The target is an ABM domain-containing protein from bacteria.

Target sequence: MEKVIVRYKLKPGKAAENEQLIKAVYQQLHREGMEGLSYATYKLDDGLTFMHIANYSGEGKAPLPDIEAFKAFQAGMQDRCDELPVVYHVTEIGSYNLRYDYSGSSVESDNN

Starting nanobody, numbered sequentially along the chain: QVQLQESGGGLVQAGGSLRLSCAASGRTFSNYVMGWFRQAPGKEREFVAAVSRDGDTTYYADSVKGRFTISRDNAKNTVFLQMNSLKPEDTAVYYCAGVRLAFFSGQASSYRYWGKGTQVTVSS

Structure prediction before any mutation:
Amino acid sequence: MEKVIVRYKLKPGKAAENEQLIKAVYQQLHREGMEGLSYATYKLDDGLTFMHIANYSGEGKAPLPDIEAFKAFQAGMQDRCDELPVVYHVTEIGSYNLRYDYSGSSVESDNN
Amino acid sequence: QVQLQESGGGLVQAGGSLRLSCAASGRTFSNYVMGWFRQAPGKEREFVAAVSRDGDTTYYADSVKGRFTISRDNAKNTVFLQMNSLKPEDTAVYYCAGVRLAFFSGQASSYRYWGKGTQVTVSS
Repeated sequence: MEKVIVRYKLKPGKAAENEQLIKAVYQQLHREGMEGLSYATYKLDDGLTFMHIANYSGEGKAPLPDIEAFKAFQAGMQDRCDELPVVYHVTEIGSYNLRYDYSGSSVESDNN
Repeated sequence: QVQLQESGGGLVQAGGSLRLSCAASGRTFSNYVMGWFRQAPGKEREFVAAVSRDGDTTYYADSVKGRFTISRDNAKNTVFLQMNSLKPEDTAVYYCAGVRLAFFSGQASSYRYWGKGTQVTVSS
């Protein structure tokens, strides 16, 4: 299981376009589902820096880059960014209450 | 996981062209965002270009935009760098790199798999 954190910074005036593209990604994910993916996107307080947190449980092909909404989001990325994405390959040291929206058999805390 | 081997480097006159190839083996090539980096003697490894898993989206360093083209052929497990209008400043060892789960990145630390490099020398 691998987890990445991606950080990039947009050019001034590009936040609305970037958020529309990201919203379309989450609309497609919620509509179609994607087993084994945990994915969240955050906009920092400067209004221009974004962080994506992705966790994929398989050794196989990661399917997120292949969905149409994600391709559309990524296509103009270089032109929208003042700082291109940096990928951090991370090890999770701990978590607490990150699965509050989990469906299926259970939502369990691992910190007890 | 994946092994990368560059080829196509050599000596070329300024204004000339070269095409670099990077052959991938081991794992499914189409799972990787691929990139090219270069390193001149005494300098840090710098970003040149990157290409998405399906080949449709590309990134370029400002210093090479309009002169270099990155592409890939997933059926042949190969990524290419077409280098046109070469300048003496393009002289470097060129490295192919890959990462499985990532966005494009201009930072070498974002890439997990690296080739051994191929020398490009541009004479004036």

All structures and binding effects here, however plausible, are computed rather than measured.

Round 1 makes two binder substitutions, D54S in CDR2 and F103L in CDR3. D54 forms a salt bridge with target K71, while F103 rests against target V6, H52, F70, F73 and M77. Per the model, the pair probably lowers affinity. No reliable pose emerges, so losing the charge or shrinking the hydrophobic side chain could each be responsible. The starting design remains the parent, the best design so far.

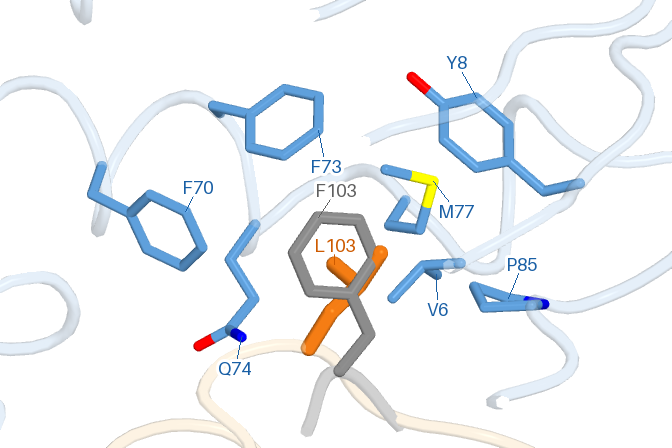
F103L near target V6, F70, F73 and M77, with the old side chain gray, the new one orange and target residues blue. Each close-up shows one of several predicted models, with close polar atoms joined by dashes; the discussion ignores those that don't recur across predictions.

Round 2 tries F104L in CDR3, where the phenylalanine lies against target Q74. Should it be adopted, the target is predicted to be held more tightly. Leucine keeps that contact and adds a hydrogen bond from its backbone to Q74, perhaps because the loop settles differently. This variant becomes the parent.

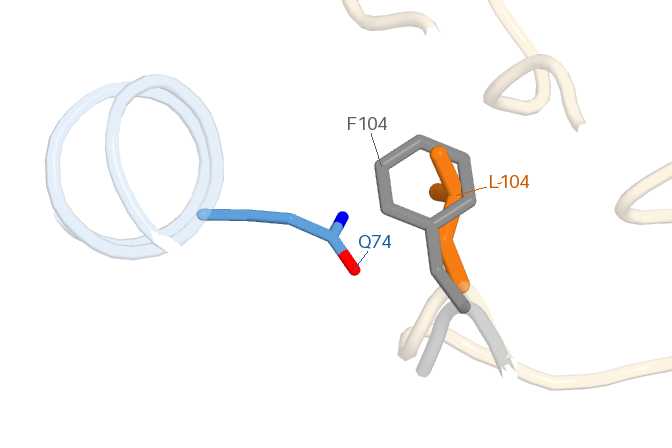
F104L beside target Q74.

Round 3 combines N31D in CDR1 with G106T in CDR3. N31 touches target K61, and G106 only grazes target P85. My read of the prediction: probably a large gain in affinity. D31 now forms a salt bridge with K61. T106 meets target L84 and hydrogen-bonds to the P85 backbone, partly through its own backbone. Charge pairing and a better-anchored loop could both help, apparently outweighing the loss of salt bridges from binder D54 and R100 to target K71 and E2. Both substitutions carry forward.

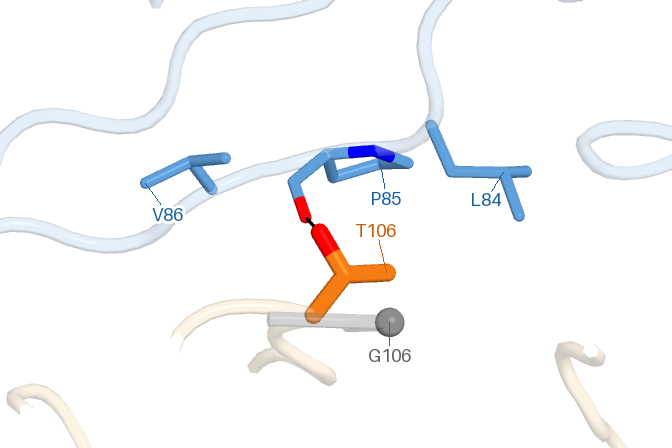
G106T with target L84, P85 and V86.

Round 4 pairs R53S in CDR2 with S105K in CDR3. R53 contacts target K61 and P65, hydrogen-bonds to the A62 backbone and forms a salt bridge with D66. Binder S105 touches target V87 and hydrogen-bonds to its backbone. With both in place, the binder appears to fall far below the parent in predicted affinity. It cannot be placed reliably. Serine presumably lacks the arginine's reach, and lysine may crowd the target strand. Neither is kept.

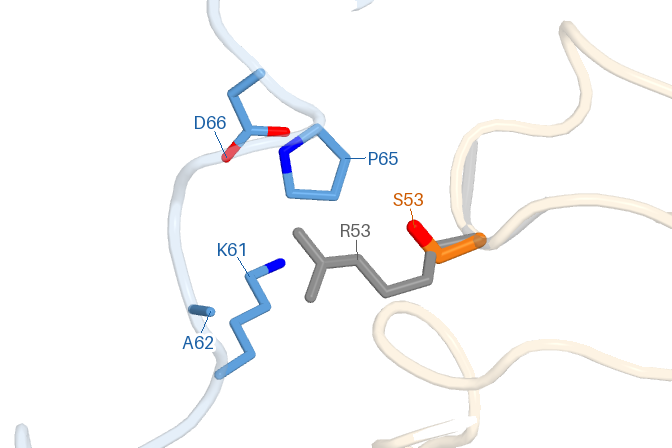
R53S, overlaid on the parent's pose, with target K61, A62, P65 and D66.

Round 5 introduces Y59F in CDR2 and Q107L in CDR3. Y59 sits against target M77, L84 and P85, and Q107 against target V86. According to the model, these substitutions probably boost affinity. F59 keeps the same partners without the hydroxyl, while L107 reaches target Y88 as well as V86. Less polar side chains plausibly suit these largely hydrophobic surfaces, though their contributions cannot be separated. This is the new parent.

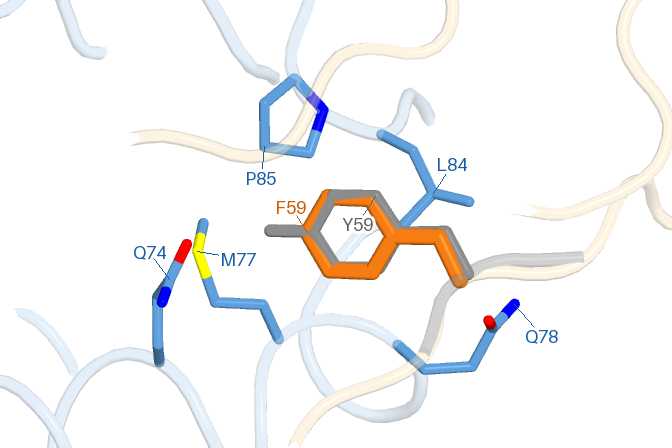
Y59F among target M77, Q78, L84 and P85.

Round 6 tests L101G and R112H in CDR3. L101 touches target V87 and H89, while R112 touches H89 and forms a salt bridge with target E2. If both are adopted, the target is expected to be held about equally tightly. G101 merely brushes E2, and H112 keeps H89 but loses the bridge. The surrendered contacts seem to contribute little, or are offset by new packing elsewhere in CDR3. The parent stays.

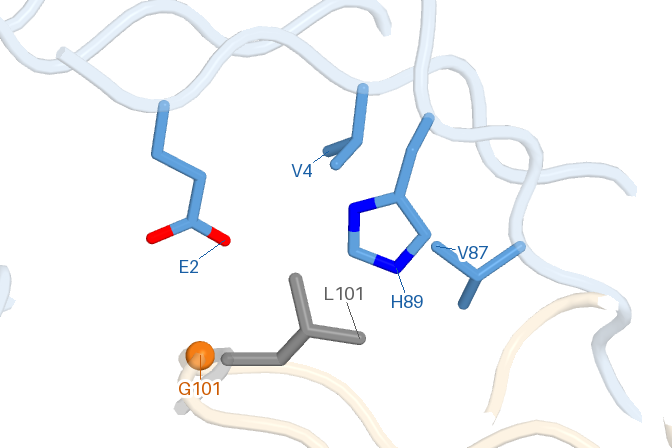
L101G with target E2, V4, V87 and H89.

Round 7 makes S105H and S110A in CDR3. Both serines hydrogen-bond to the backbone of target V87, and the S110 backbone also bonds to target H89. I read the computed result as a probable large loss in affinity. H105 lies against target V86 and V87, and A110 touches V87 and retains the H89 bond. Both bonds to the V87 backbone vanish, suggesting that packing cannot replace the hydroxyls. The pair is dropped.

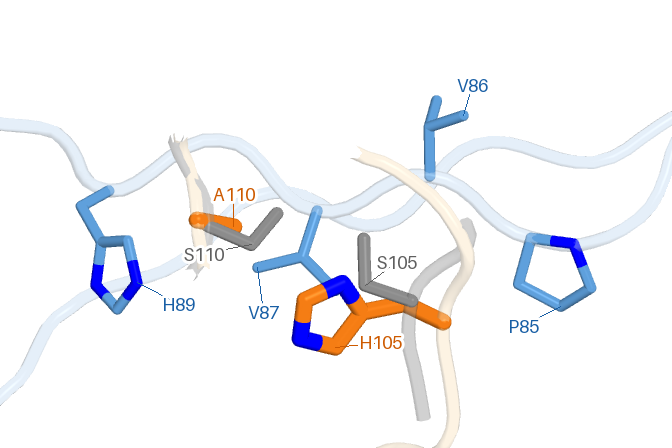
S105H and S110A along target P85, V86, V87 and H89.

Round 8 tries S105Y alone, replacing one of the serines bonded to target V87. With tyrosine there, the modelled binder appears to bind far more weakly than the parent. The pose shifts: Y105 lands on target P65, and binder D31 loses its salt bridge to target K61. The ring is probably too large for the serine's place beside the strand. S105 stays.

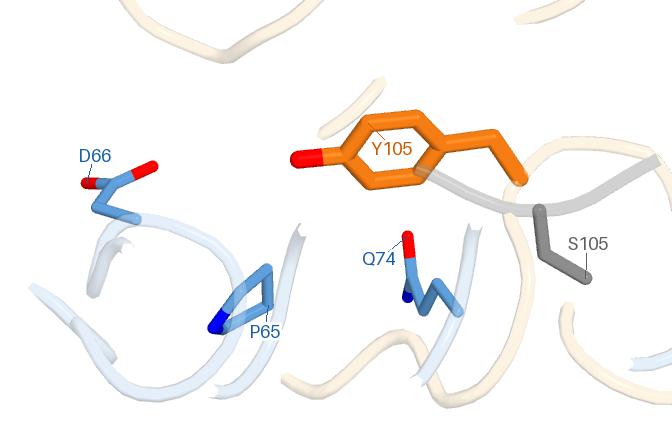
S105Y with target P65, D66 and Q74, the parent overlaid on the new pose.

Round 9 applies S105G and S110H to the serines that bond to the target's V87 backbone. Per the model, this probably lowers affinity sharply. G105 makes no consistent contact, while H110 still bonds to V87 but loses the backbone bond to target H89. Smallness alone may be insufficient at 105, although the histidine could also explain the loss. The parent is unchanged.

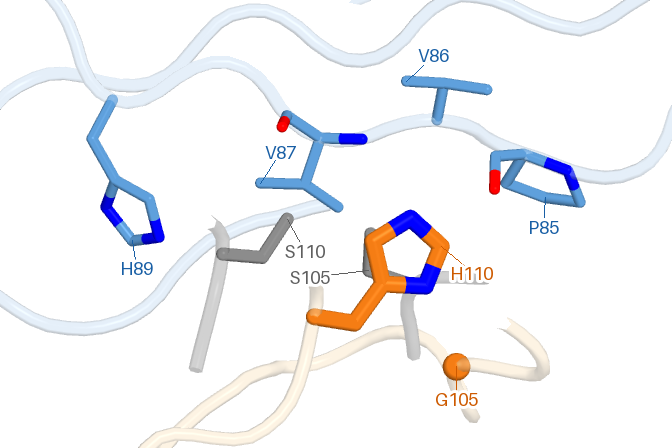
S105G and S110H beside target P85, V86, V87 and H89.

Round 10 combines F59P and F103G. F59 covers target M77, L84 and P85, and F103 now contacts target V6, Y39 and F70. Should these be adopted, the target is predicted to be held far more weakly. No dependable pose is found. Removing both rings probably strips away hydrophobic packing, and proline may also distort the backbone. Both phenylalanines stay.

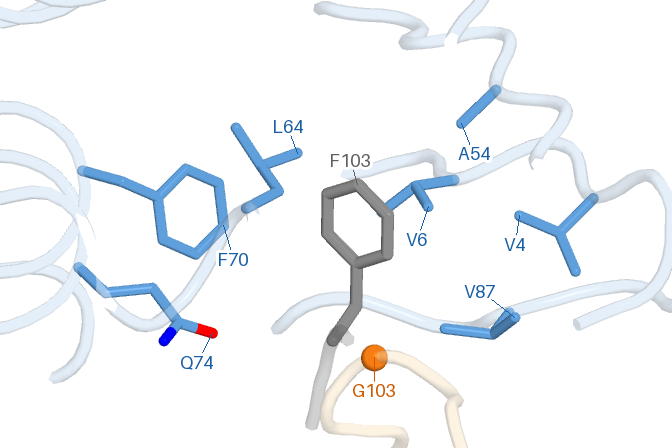
F103G, overlaid on the parent's pose, with target V4, V6, L64 and F70.

Round 11 tests D54E, where the aspartate, in the current parent, again forms a salt bridge with target K71. My read of the model: probably no real difference in affinity. Glutamate preserves the bridge but approaches the like-charged target D66, so its extra length seems to offer nothing. D54 is retained.

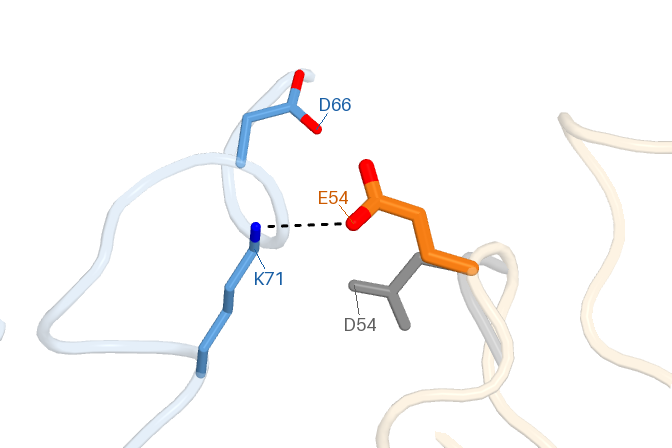
D54E with target D66 and K71.

Round 12 makes D54W and S110M, replacing the partner of target K71 and the serine bonded to target V87 and H89. With these in place, the binder appears to trail the parent by a wide margin in computed affinity. W54 hydrogen-bonds to target D66, which loses its salt bridge with binder R53. M110 spreads over target V87, Y88 and H89 without either hydrogen bond. Either disruption could account for the drop, and neither substitution is kept.

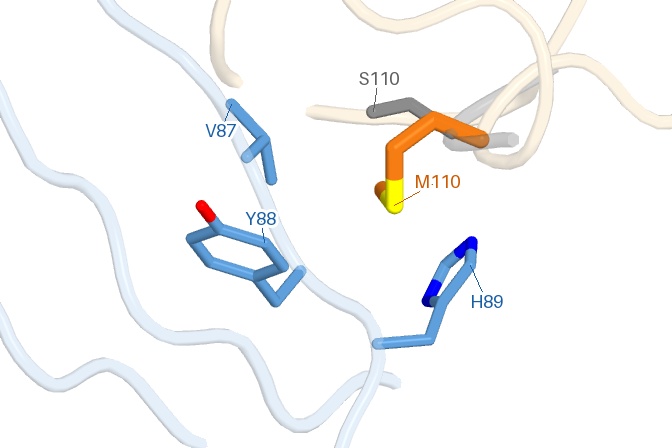
S110M against target V87, Y88 and H89.

Round 13 pairs F59V with S105L, changing the ring on target M77, L84 and P85 and a serine on target V87. The model says affinity probably falls steeply. Neither new residue holds a stable contact, the pose moves, and binder D31 loses its bridge to target K61. Valine may be too short for its patch, while leucine adds bulk and lacks a hydroxyl. The parent stands.

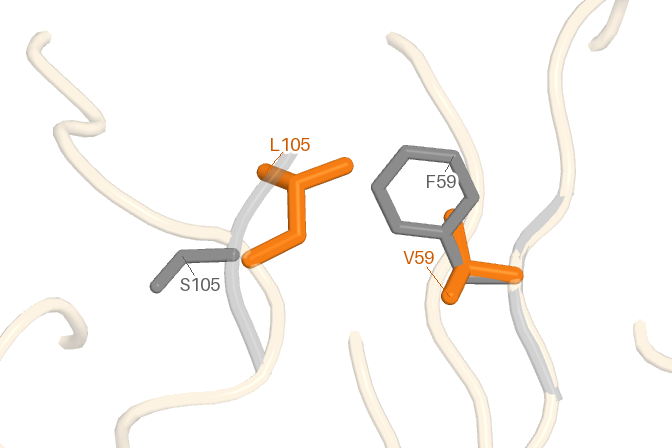
F59V and S105L, with the parent overlaid on the new pose.

Round 14 tries F59L with the reversion L104F. F59 rests on target M77, L84 and P85, while L104 now only skims target Q74, P85 and V87. Were both adopted, the target would be held about as tightly, by the prediction. L59 contacts target Q78 and L84, and F104 returns to Q74. Leucine may be an adequate hydrophobe at 59. The contacts do not explain why undoing round 2 carries no net cost here. The parent is kept.

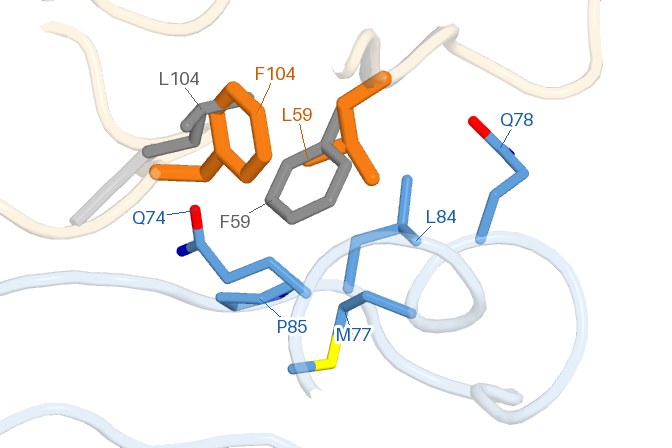
F59L and L104F among target Q74, M77, Q78, L84 and P85.

Round 15 makes D54Q, removing the charge that pairs with target K71. As I read the prediction, affinity is probably about the same. Glutamine only brushes target D66 and K71. Together with D54E, this suggests that the salt bridge adds little, as is common where water competes for charged groups. The substitution is not carried forward.

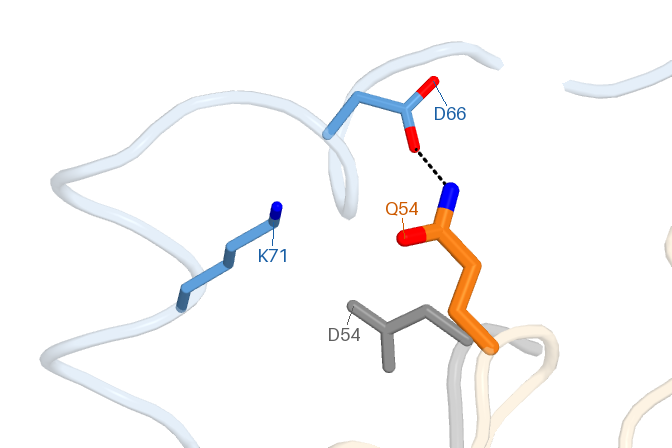
D54Q near target D66 and K71.

Round 16 combines T58L in CDR2 with L101N. T58 scarcely reaches target Q78, and L101 lies on target V87 and H89. With both in place, the binder appears to match the parent in predicted affinity. L58 stays peripheral, while N101 turns toward target K61 and hydrogen-bonds to the backbone of G60 and A62. As in round 6, position 101 seems tolerant. The parent remains.

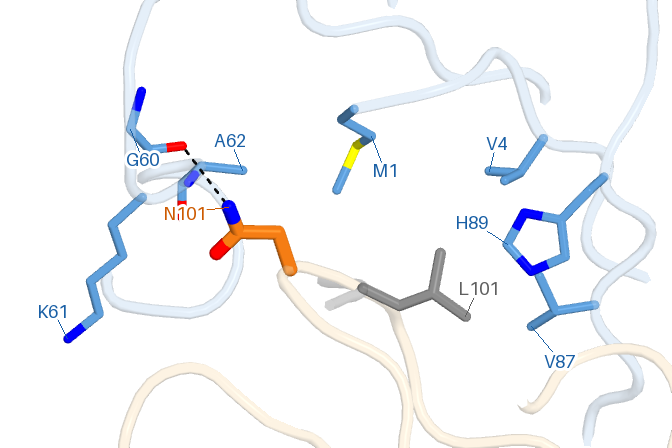
L101N with target G60, K61, A62, V87 and H89.

The best design overall is the parent from round 5, carrying N31D, Y59F, F104L, G106T and Q107L. It is predicted to bind far better than the start.

Its sequence: QVQLQESGGGLVQAGGSLRLSCAASGRTFSDYVMGWFRQAPGKEREFVAAVSRDGDTTFYADSVKGRFTISRDNAKNTVFLQMNSLKPEDTAVYYCAGVRLAFLSTLASSYRYWGKGTQVTVSS

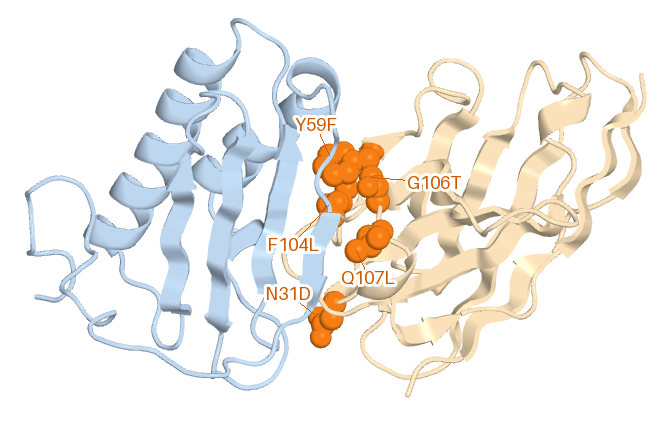
The whole final complex, target pale blue and binder pale orange, with side chains that differ from the start as orange spheres.

Against this target, the predictions favor small hydroxyl-bearing residues at binder positions 105, 106 and 110, which hydrogen-bond to the target backbone at P85 and V87. Around them, they favor hydrophobic side chains: phenylalanine or perhaps leucine at 59 near target L84, phenylalanine at 103 against target V6 and F70, and leucine at 107 against target V86 and Y88. The favored charge pairs are binder D31 with target K61 and binder R53 with target D66. Most of these preferences are inferred from paired substitutions, so individual credit is uncertain.

Binder positions 54, 58, 101 and 112 tolerate some change without predicted gain. The predictions argue most directly against bulk at 105, and more tentatively against replacing S110 or R53, shrinking F103, or putting valine or proline at 59.